A binder for this site on the sterol carrier protein from Halapricum faces a mixed surface. Oily methionine and valine side chains, mostly on helices, lie beside charged and polar ones. The chemical problem is to cover the nonpolar patch without stripping water from its polar neighbours and leaving them unpaired.

Target sequence: MAITLPAEAGDWIDELGRRLNDSEAFAAAAEGWGVEFDGDFVFEIQPDDSYDGEPITLYLALRDGECLDTDRLADPTDVAHGFALRGGYTEWKRLIRGETDVVEAVMTGTLDVEGSRMQAMRYQDALLELGATATDIDTDFEH

Starting design, a minibinder of 65 residues: VSAGRSPEERAAFYRRRRREFFRIADEHPDLPEDEKFDPYVELYRLIARGEEEKALELLRRLANR

Computed backbone of the complex, before any changes:
Amino acid sequence: MAITLPAEAGDWIDELGRRLNDSEAFAAAAEGWGVEFDGDFVFEIQPDDSYDGEPITLYLALRDGECLDTDRLADPTDVAHGFALRGGYTEWKRLIRGETDVVEAVMTGTLDVEGSRMQAMRYQDALLELGATATDIDTDFEH
Amino acid sequence: VSAGRSPEERAAFYRRRRREFFRIADEHPDLPEDEKFDPYVELYRLIARGEEEKALELLRRLANR
């Protein structure tokens, strides 16, 4: 059954977390992530030409190859996080569809990154596995 | 000039150069991350374009600083 974005964004991030925990590739690539630093993510889906609603904030707690928590937040300041990735709805849709590369997006500034970009690049294989896992979710896009 | 490497060989080359880059970066903890990130992006782009000799020269320059 497909998960609809943006309406079911909470269900979407929960499914991502479940799939990450079932991924041996992610576990291997993300070994050490968040052990000596805050490895938790906020993803913010911002309005753009295709989506005129409120920003959507998703939370993904990651540590040492495991997803420890997921949530949809009213406010990104509700949780501590070491990283935030922000971009328009259209760019997130392209990323989730596998049409753009998350590592390239971080390097070029296509997504606005809060947190250590060098730390993210040290673990770029983990970012690629995260993106591939997101692409595997059967997702319907309302916009 | 890169000559005839397969995609797999290019990926292996990149992984080795990436490890080398972070080893060098760890030897310079006094440099701000912003000053390390731009050379990393340059390394990535050089390898993606098959400019392996330039990628090795970049790393040599960084190691000597």

All structures and outcomes here are computed rather than measured, with each effect reflecting how a model rates the predicted interface.

At the start, the binder's first two helices face the target. F21, F22, F37, Y40 and Y44 lie against the patch formed by target M107, M118 and M121, while binder D26 and D34 pair with target R122 and R117, respectively. Throughout, residues numbered above 100 belong to the target, and all others to the binder.

## Candidate 1: positions 18 and 40

The mutations are R to V at position 18 and Y to L at position 40. R18, in helix 1, hydrogen-bonds to target Q124 and forms a salt bridge with D125. Y40, in helix 2, rests on M107 and M121 and also hydrogen-bonds to Q124.

This candidate is a better predicted binder, and both mutations are carried forward. V18 only grazes Q124, L40 keeps the methionine contacts, and Y44 now reaches E104. Leucine may suit the oily patch, and the lost polar bonds may have barely repaid the cost of shedding water, but neither mutation can be credited alone.

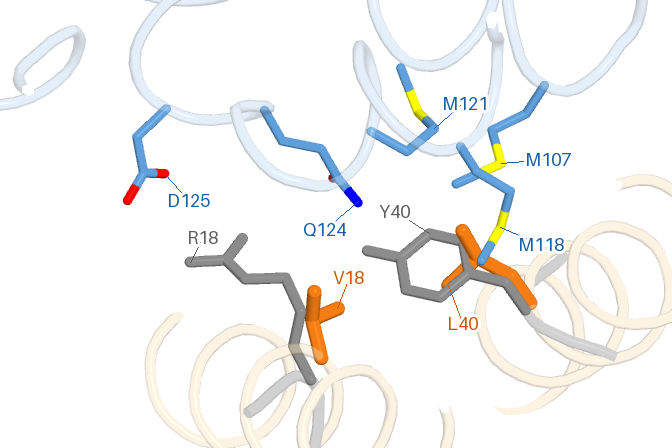
Y to L at position 40 and R to V at position 18, with old side chains gray, new ones orange, and target M107, M118, M121, Q124 and D125 blue. Each close-up shows one of several predicted models, with close polar atoms joined by dashes; the text goes by what most predictions agree on, which may be fewer bonds.

## Candidate 2: positions 31 and 48

L to I at position 31, in a loop, comes with A to K at position 48, in helix 2. Neither original residue keeps in contact with the target.

The pair ranks far worse than the best design so far and is dropped. I31 stays off the target, K48 forms a salt bridge with E104, and the bridge between D34 and R117 disappears. That loss may contribute, though trading one ion pair for another hardly explains so large a fall.

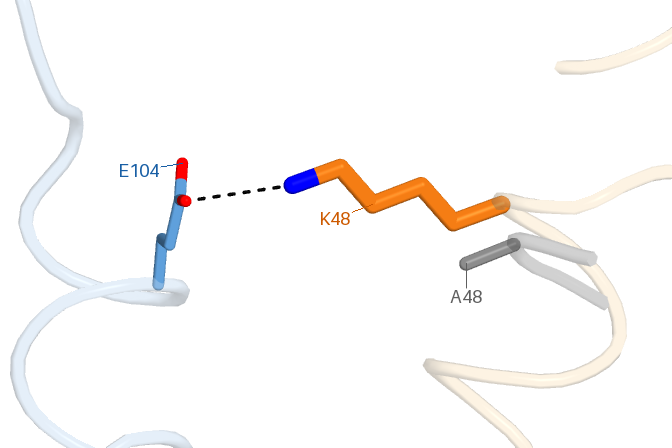
A to K at position 48, beside target E104.

## Candidate 3: positions 37 and 44

Helix 2 receives F to Y at position 37 and Y to L at position 44. F37 lies against target M107, R117 and M118, and Y44 against E104 and M107.

The result is a far poorer predicted binder, so neither mutation stays. The model cannot place it reliably on the target, leaving its contacts unknown. An added hydroxyl near the methionines or the loss of a broad ring at position 44 could be responsible.

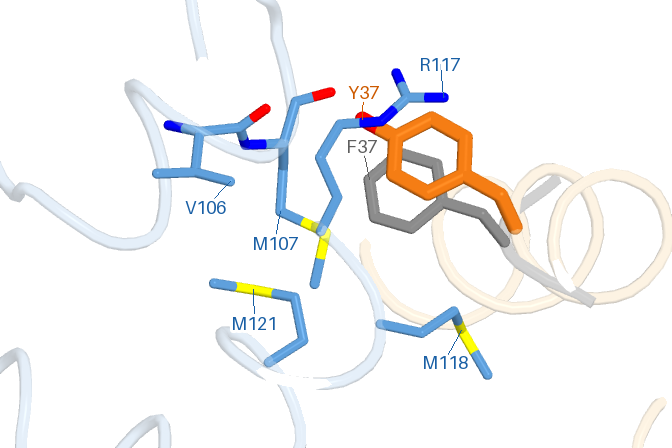
F to Y at position 37, laid onto the earlier design's pose, with target V106, M107, R117, M118 and M121.

## Candidate 4: positions 15 and 37

F to Y at position 37 returns, now with R to K at position 15. F37 sits on target M107, R117 and M118, while R15, in helix 1, just brushes D125.

The ranking is about level, and the best design so far stands. K15 brushes D125 too, and Y37 keeps R117 and M118 but leaves M107. Since tyrosine appears tolerable here, suspicion for the previous candidate shifts toward leucine at position 44.

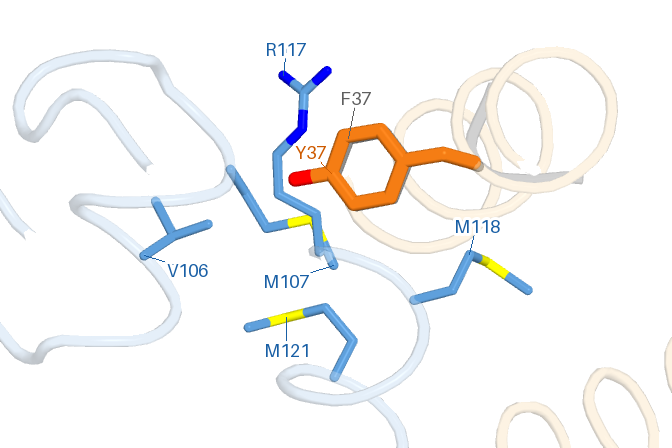
F to Y at position 37, among target V106, M107, R117, M118 and M121.

## Candidate 5: positions 22 and 44

F to Y at position 22 adds a hydroxyl, and Y to F at position 44 removes one. F22, in helix 1, nestles among target M118, M121 and R122, while Y44 covers E104 and M107.

This candidate ranks far worse and is set aside, with no dependable bound arrangement to inspect. Burying a hydroxyl among methionines may be costly, or Y44 may need its own. The pairing leaves both readings open.

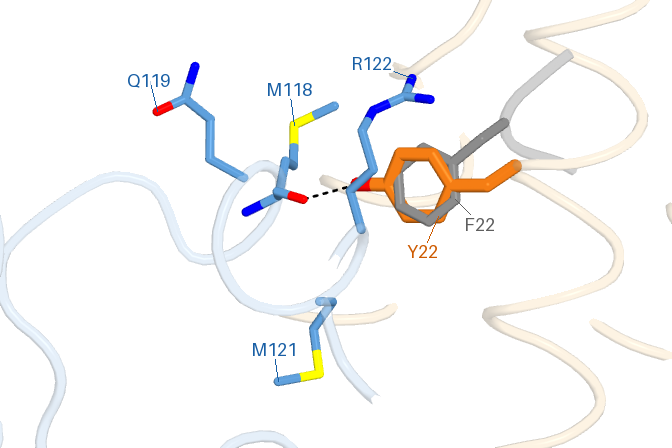
F to Y at position 22, with target M118, Q119, M121 and R122.

## Candidate 6: positions 17, 39 and 41

Helix 1 takes R to A at position 17, and helix 2 takes P to Y at position 39 and V to A at position 41. R17 and P39 have no lasting target contact, and V41 only skims M107.

Here is a far better predicted binder, and all three mutations are carried forward. A17 and Y39 remain off the target and A41 still skims M107, but F37 now also meets V106. The benefit is plausibly indirect. Proline lacks the backbone NH used in helical hydrogen bonds, and alanine favors helices, so the mutations may together improve how the helices present their side chains.

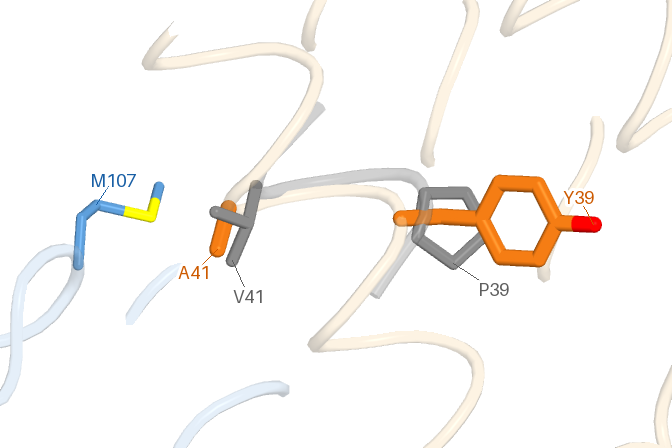
V to A at position 41 and P to Y at position 39, with target M107.

## Candidate 7: positions 28 and 38

H to K at position 28 alters a loop, and D to G at position 38 alters helix 2. Neither old residue engages the target.

The candidate ranks about the same as the best design so far and is not adopted. K28 and G38 make no persistent contact either, which probably explains why their altered charges matter little.

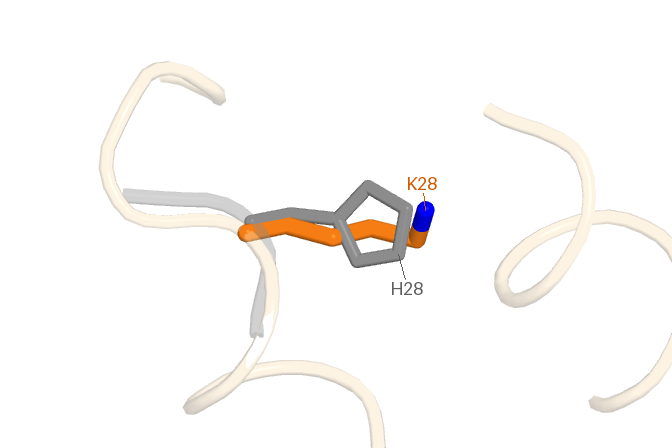
H to K at position 28, with no target residue near enough to draw.

## Candidate 8: positions 22, 26 and 33

The mutations are F to W at position 22, D to K at position 26 and E to M at position 33. F22 contacts target M118, M121 and R122. D26, a turn further along helix 1, pairs with R122, and E33, in helix 2, leans on M118.

Together they make a much poorer predicted binder and are discarded. Its placement is too uncertain to read contacts from. Tryptophan may crowd the methionines, and lysine would be expected to repel R122, but the effects cannot be separated.

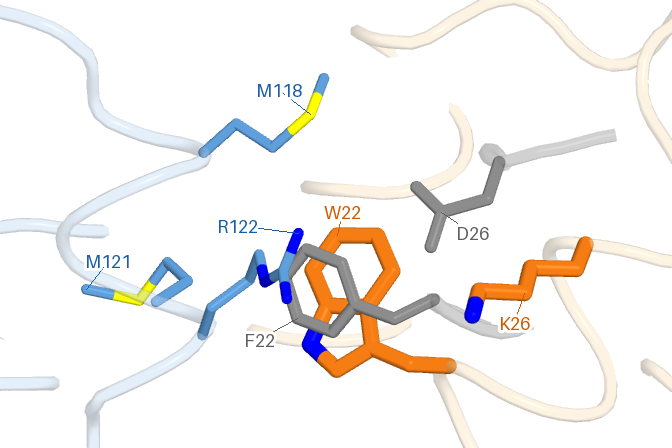
F to W at position 22 and D to K at position 26, with target M118, M121 and R122.

## Candidate 9: positions 4, 16 and 30

Two loop mutations, G to F at position 4 and D to Q at position 30, join R to A at position 16 in helix 1. None of the original residues has a regular partner on the target.

Predicted binding is essentially unchanged, and none is kept. The replacements find no partners either. A new aromatic ring presumably offers little unless it reaches the target.

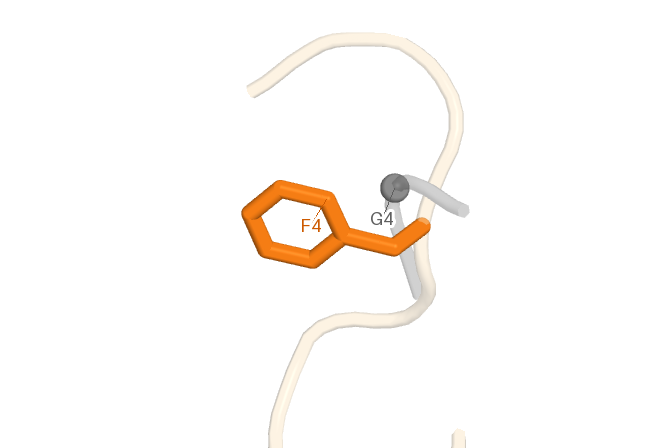
G to F at position 4, with no target residue within drawing range.

## Candidate 10: positions 2, 31 and 48

L to I at position 31 and A to K at position 48 reappear, joined by S to N at position 2 in a loop. All three old residues lie outside the interface.

This time the ranking holds about steady, and the best design so far remains. K48 again pairs with target E104, while the bridge from D34 to R117 survives. Either the mutations from candidate 6 or N2 could account for the contrast with candidate 2. In neither setting does the added salt bridge come with a gain.

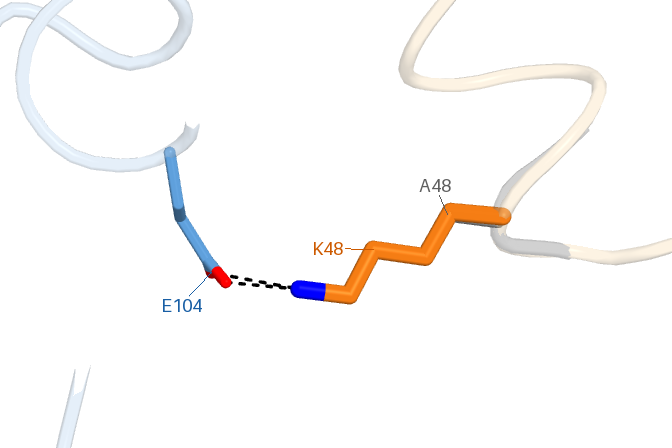
A to K at position 48, next to target E104.

## Candidate 11: positions 21, 34 and 37

This candidate combines F to I at position 21, D to W at position 34 and F to Q at position 37. F21, in helix 1, touches target M118. In helix 2, D34 pairs with R117, and F37 spans V106, M107, R117 and M118.

It ranks far worse and is dropped. I21 and W34 lose hold of the target, and Q37 retains only M118. The binder shifts: R10 pairs with E104, A11 meets D101, Y14 leaves Q124 for E104, and Y44 loses E104. Removing the original rings and the charge together probably unseats the binder, and the new contacts do not appear to compensate.

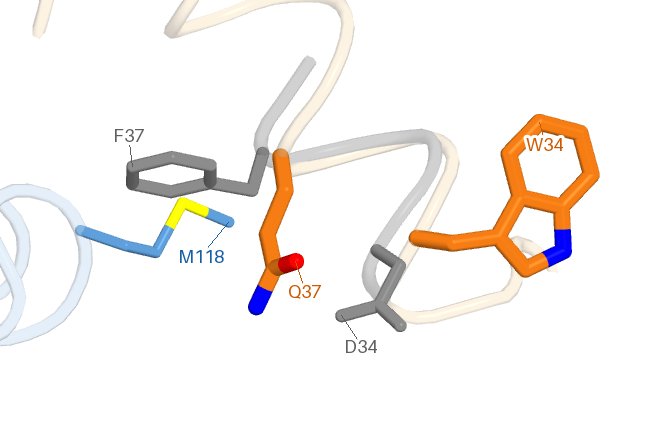
F to Q at position 37 and D to W at position 34, with the old binder laid onto the new pose near target M118.

## Candidate 12: positions 16 and 51

R to A at position 16, in helix 1, is paired with E to N at position 51, in a loop. Neither charged residue holds a target contact.

The ranking scarcely moves, and the mutations are left behind. A16 and N51 also stay clear of the target, suggesting that these charges are dispensable for predicted binding.

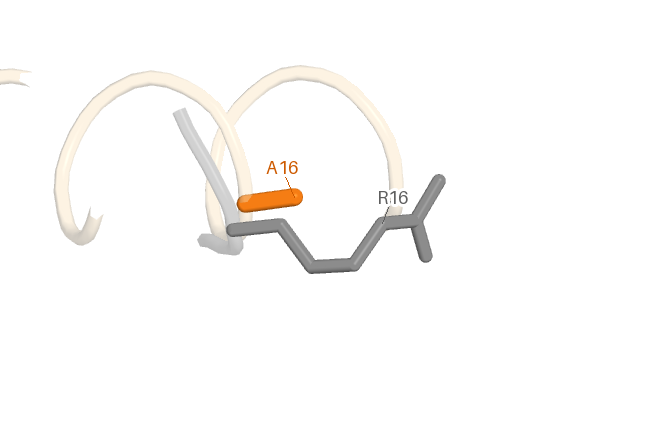
R to A at position 16, with no target residue close enough to show.

## Candidate 13: positions 22 and 33

Tryptophan enters twice, through F to W at position 22 and E to W at position 33. Both old residues rest on target M118, and F22 also meets M121 and R122.

A far poorer predicted binder results and is not kept. The model finds no trustworthy placement, perhaps because the bulky rings crowd M118. Every candidate altering F22 has fallen sharply, although each carries other interface mutations too.

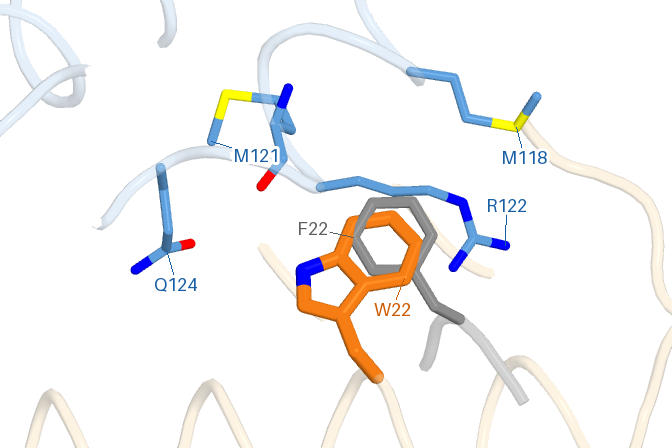
F to W at position 22, with target M118, M121, R122 and Q124.

## Candidate 14: positions 15 and 16

Adjacent helix 1 residues change, R to K at position 15 and R to A at position 16. In the best design so far, neither arginine consistently reaches the target.

The two designs rank about equally, so the earlier one stays. K15 and A16 add no contacts, which fits a peripheral role for both positions.

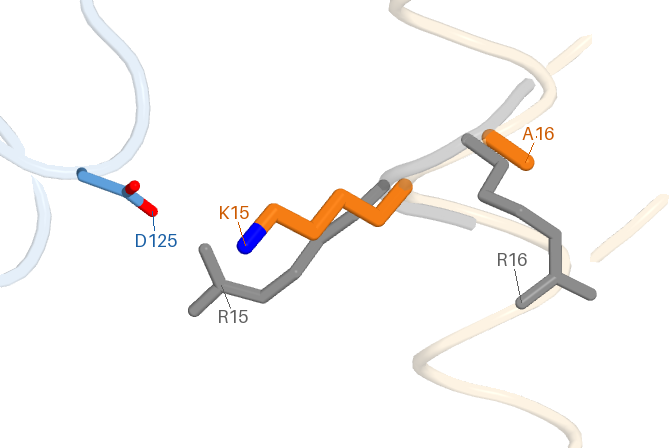
R to K at position 15 and R to A at position 16, with target D125.

## Candidate 15: positions 18, 26 and 34

V to R at position 18 restores the starting residue, alongside D to E at position 26 and D to N at position 34. V18 grazes target Q124, while D26 and D34 form salt bridges with R122 and R117.

This candidate ranks worse and is not adopted. R18 lies against Q124 and hydrogen-bonds to it and to the backbone of M121 and R122, and F37 gains M121. However, E26 hardly reaches R122, and neutral N34 offers R117 only a hydrogen bond. The lost salt bridges may outweigh the new contacts, or confining a flexible, charged arginine may itself be costly.

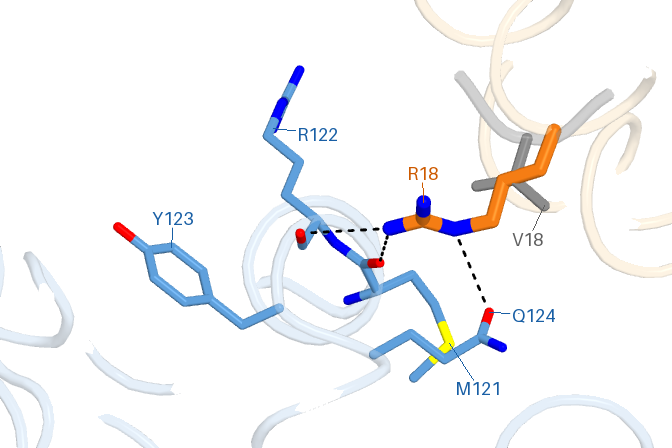
V to R at position 18, with target M121, R122, Y123 and Q124.

## Candidate 16: positions 15, 28 and 62

The mutations are R to K at position 15 in helix 1, H to K at position 28 in a loop, and L to F at position 62 in helix 3. None of the old residues maintains a target contact.

Predicted binding is about the same, and nothing is carried forward. K15 lightly touches target D125, while K28 and F62 stay outside the interface, which probably leaves it much as it was.

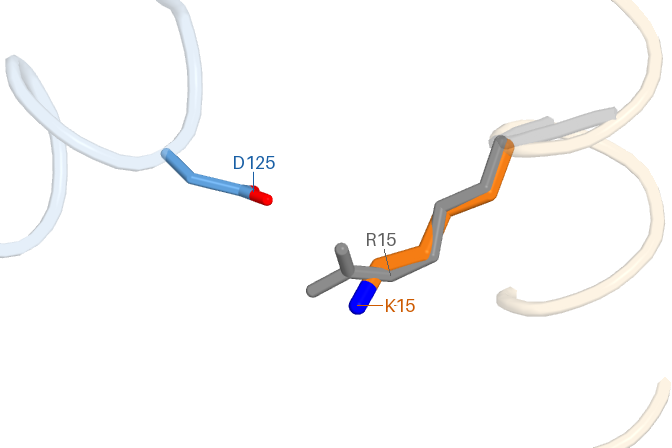
R to K at position 15, near target D125.

## What this target wants

The best design overall is candidate 6, a far better predicted binder than the start, with a confidently modelled interface. It carries V18 and L40 from candidate 1, together with A17, Y39 and A41.

Final sequence: VSAGRSPEERAAFYRRAVREFFRIADEHPDLPEDEKFDYLAELYRLIARGEEEKALELLRRLANR

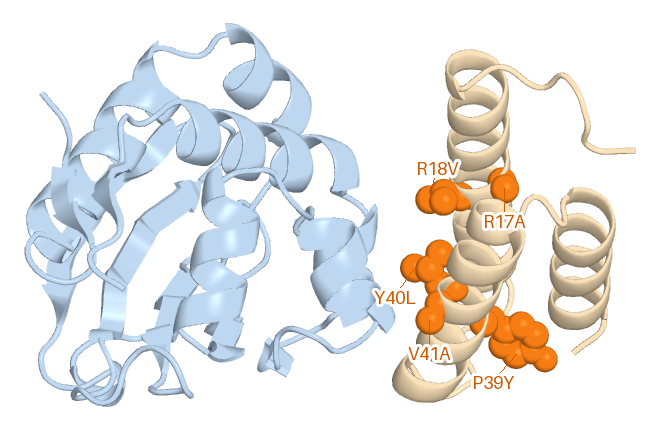
The whole final complex, with the target pale blue, the binder pale orange, and side chains that differ from the start as orange spheres.

The predictions favor a nonpolar face over target M107, M118 and M121, built from binder F21, F22, F37, L40 and Y44. Phenylalanine at position 22 and tyrosine at 44 look the safest choices, while position 37 appears to accept either. At the rim, they favor aspartates at 26 and 34 facing target R122 and R117, with Y14 hydrogen-bonding to Q124. Valine at 18, small residues at 17 and 41, and tyrosine in place of proline at 39 accompany the gains.

The predictions argue against extra bulk or polarity at position 22, giving up the rings on the methionine patch, and weakening or reversing the charge pairs with the target's arginines. Additional polar bonds do not reliably improve predicted binding. Because every candidate combines mutations, these preferences for single positions remain inferences.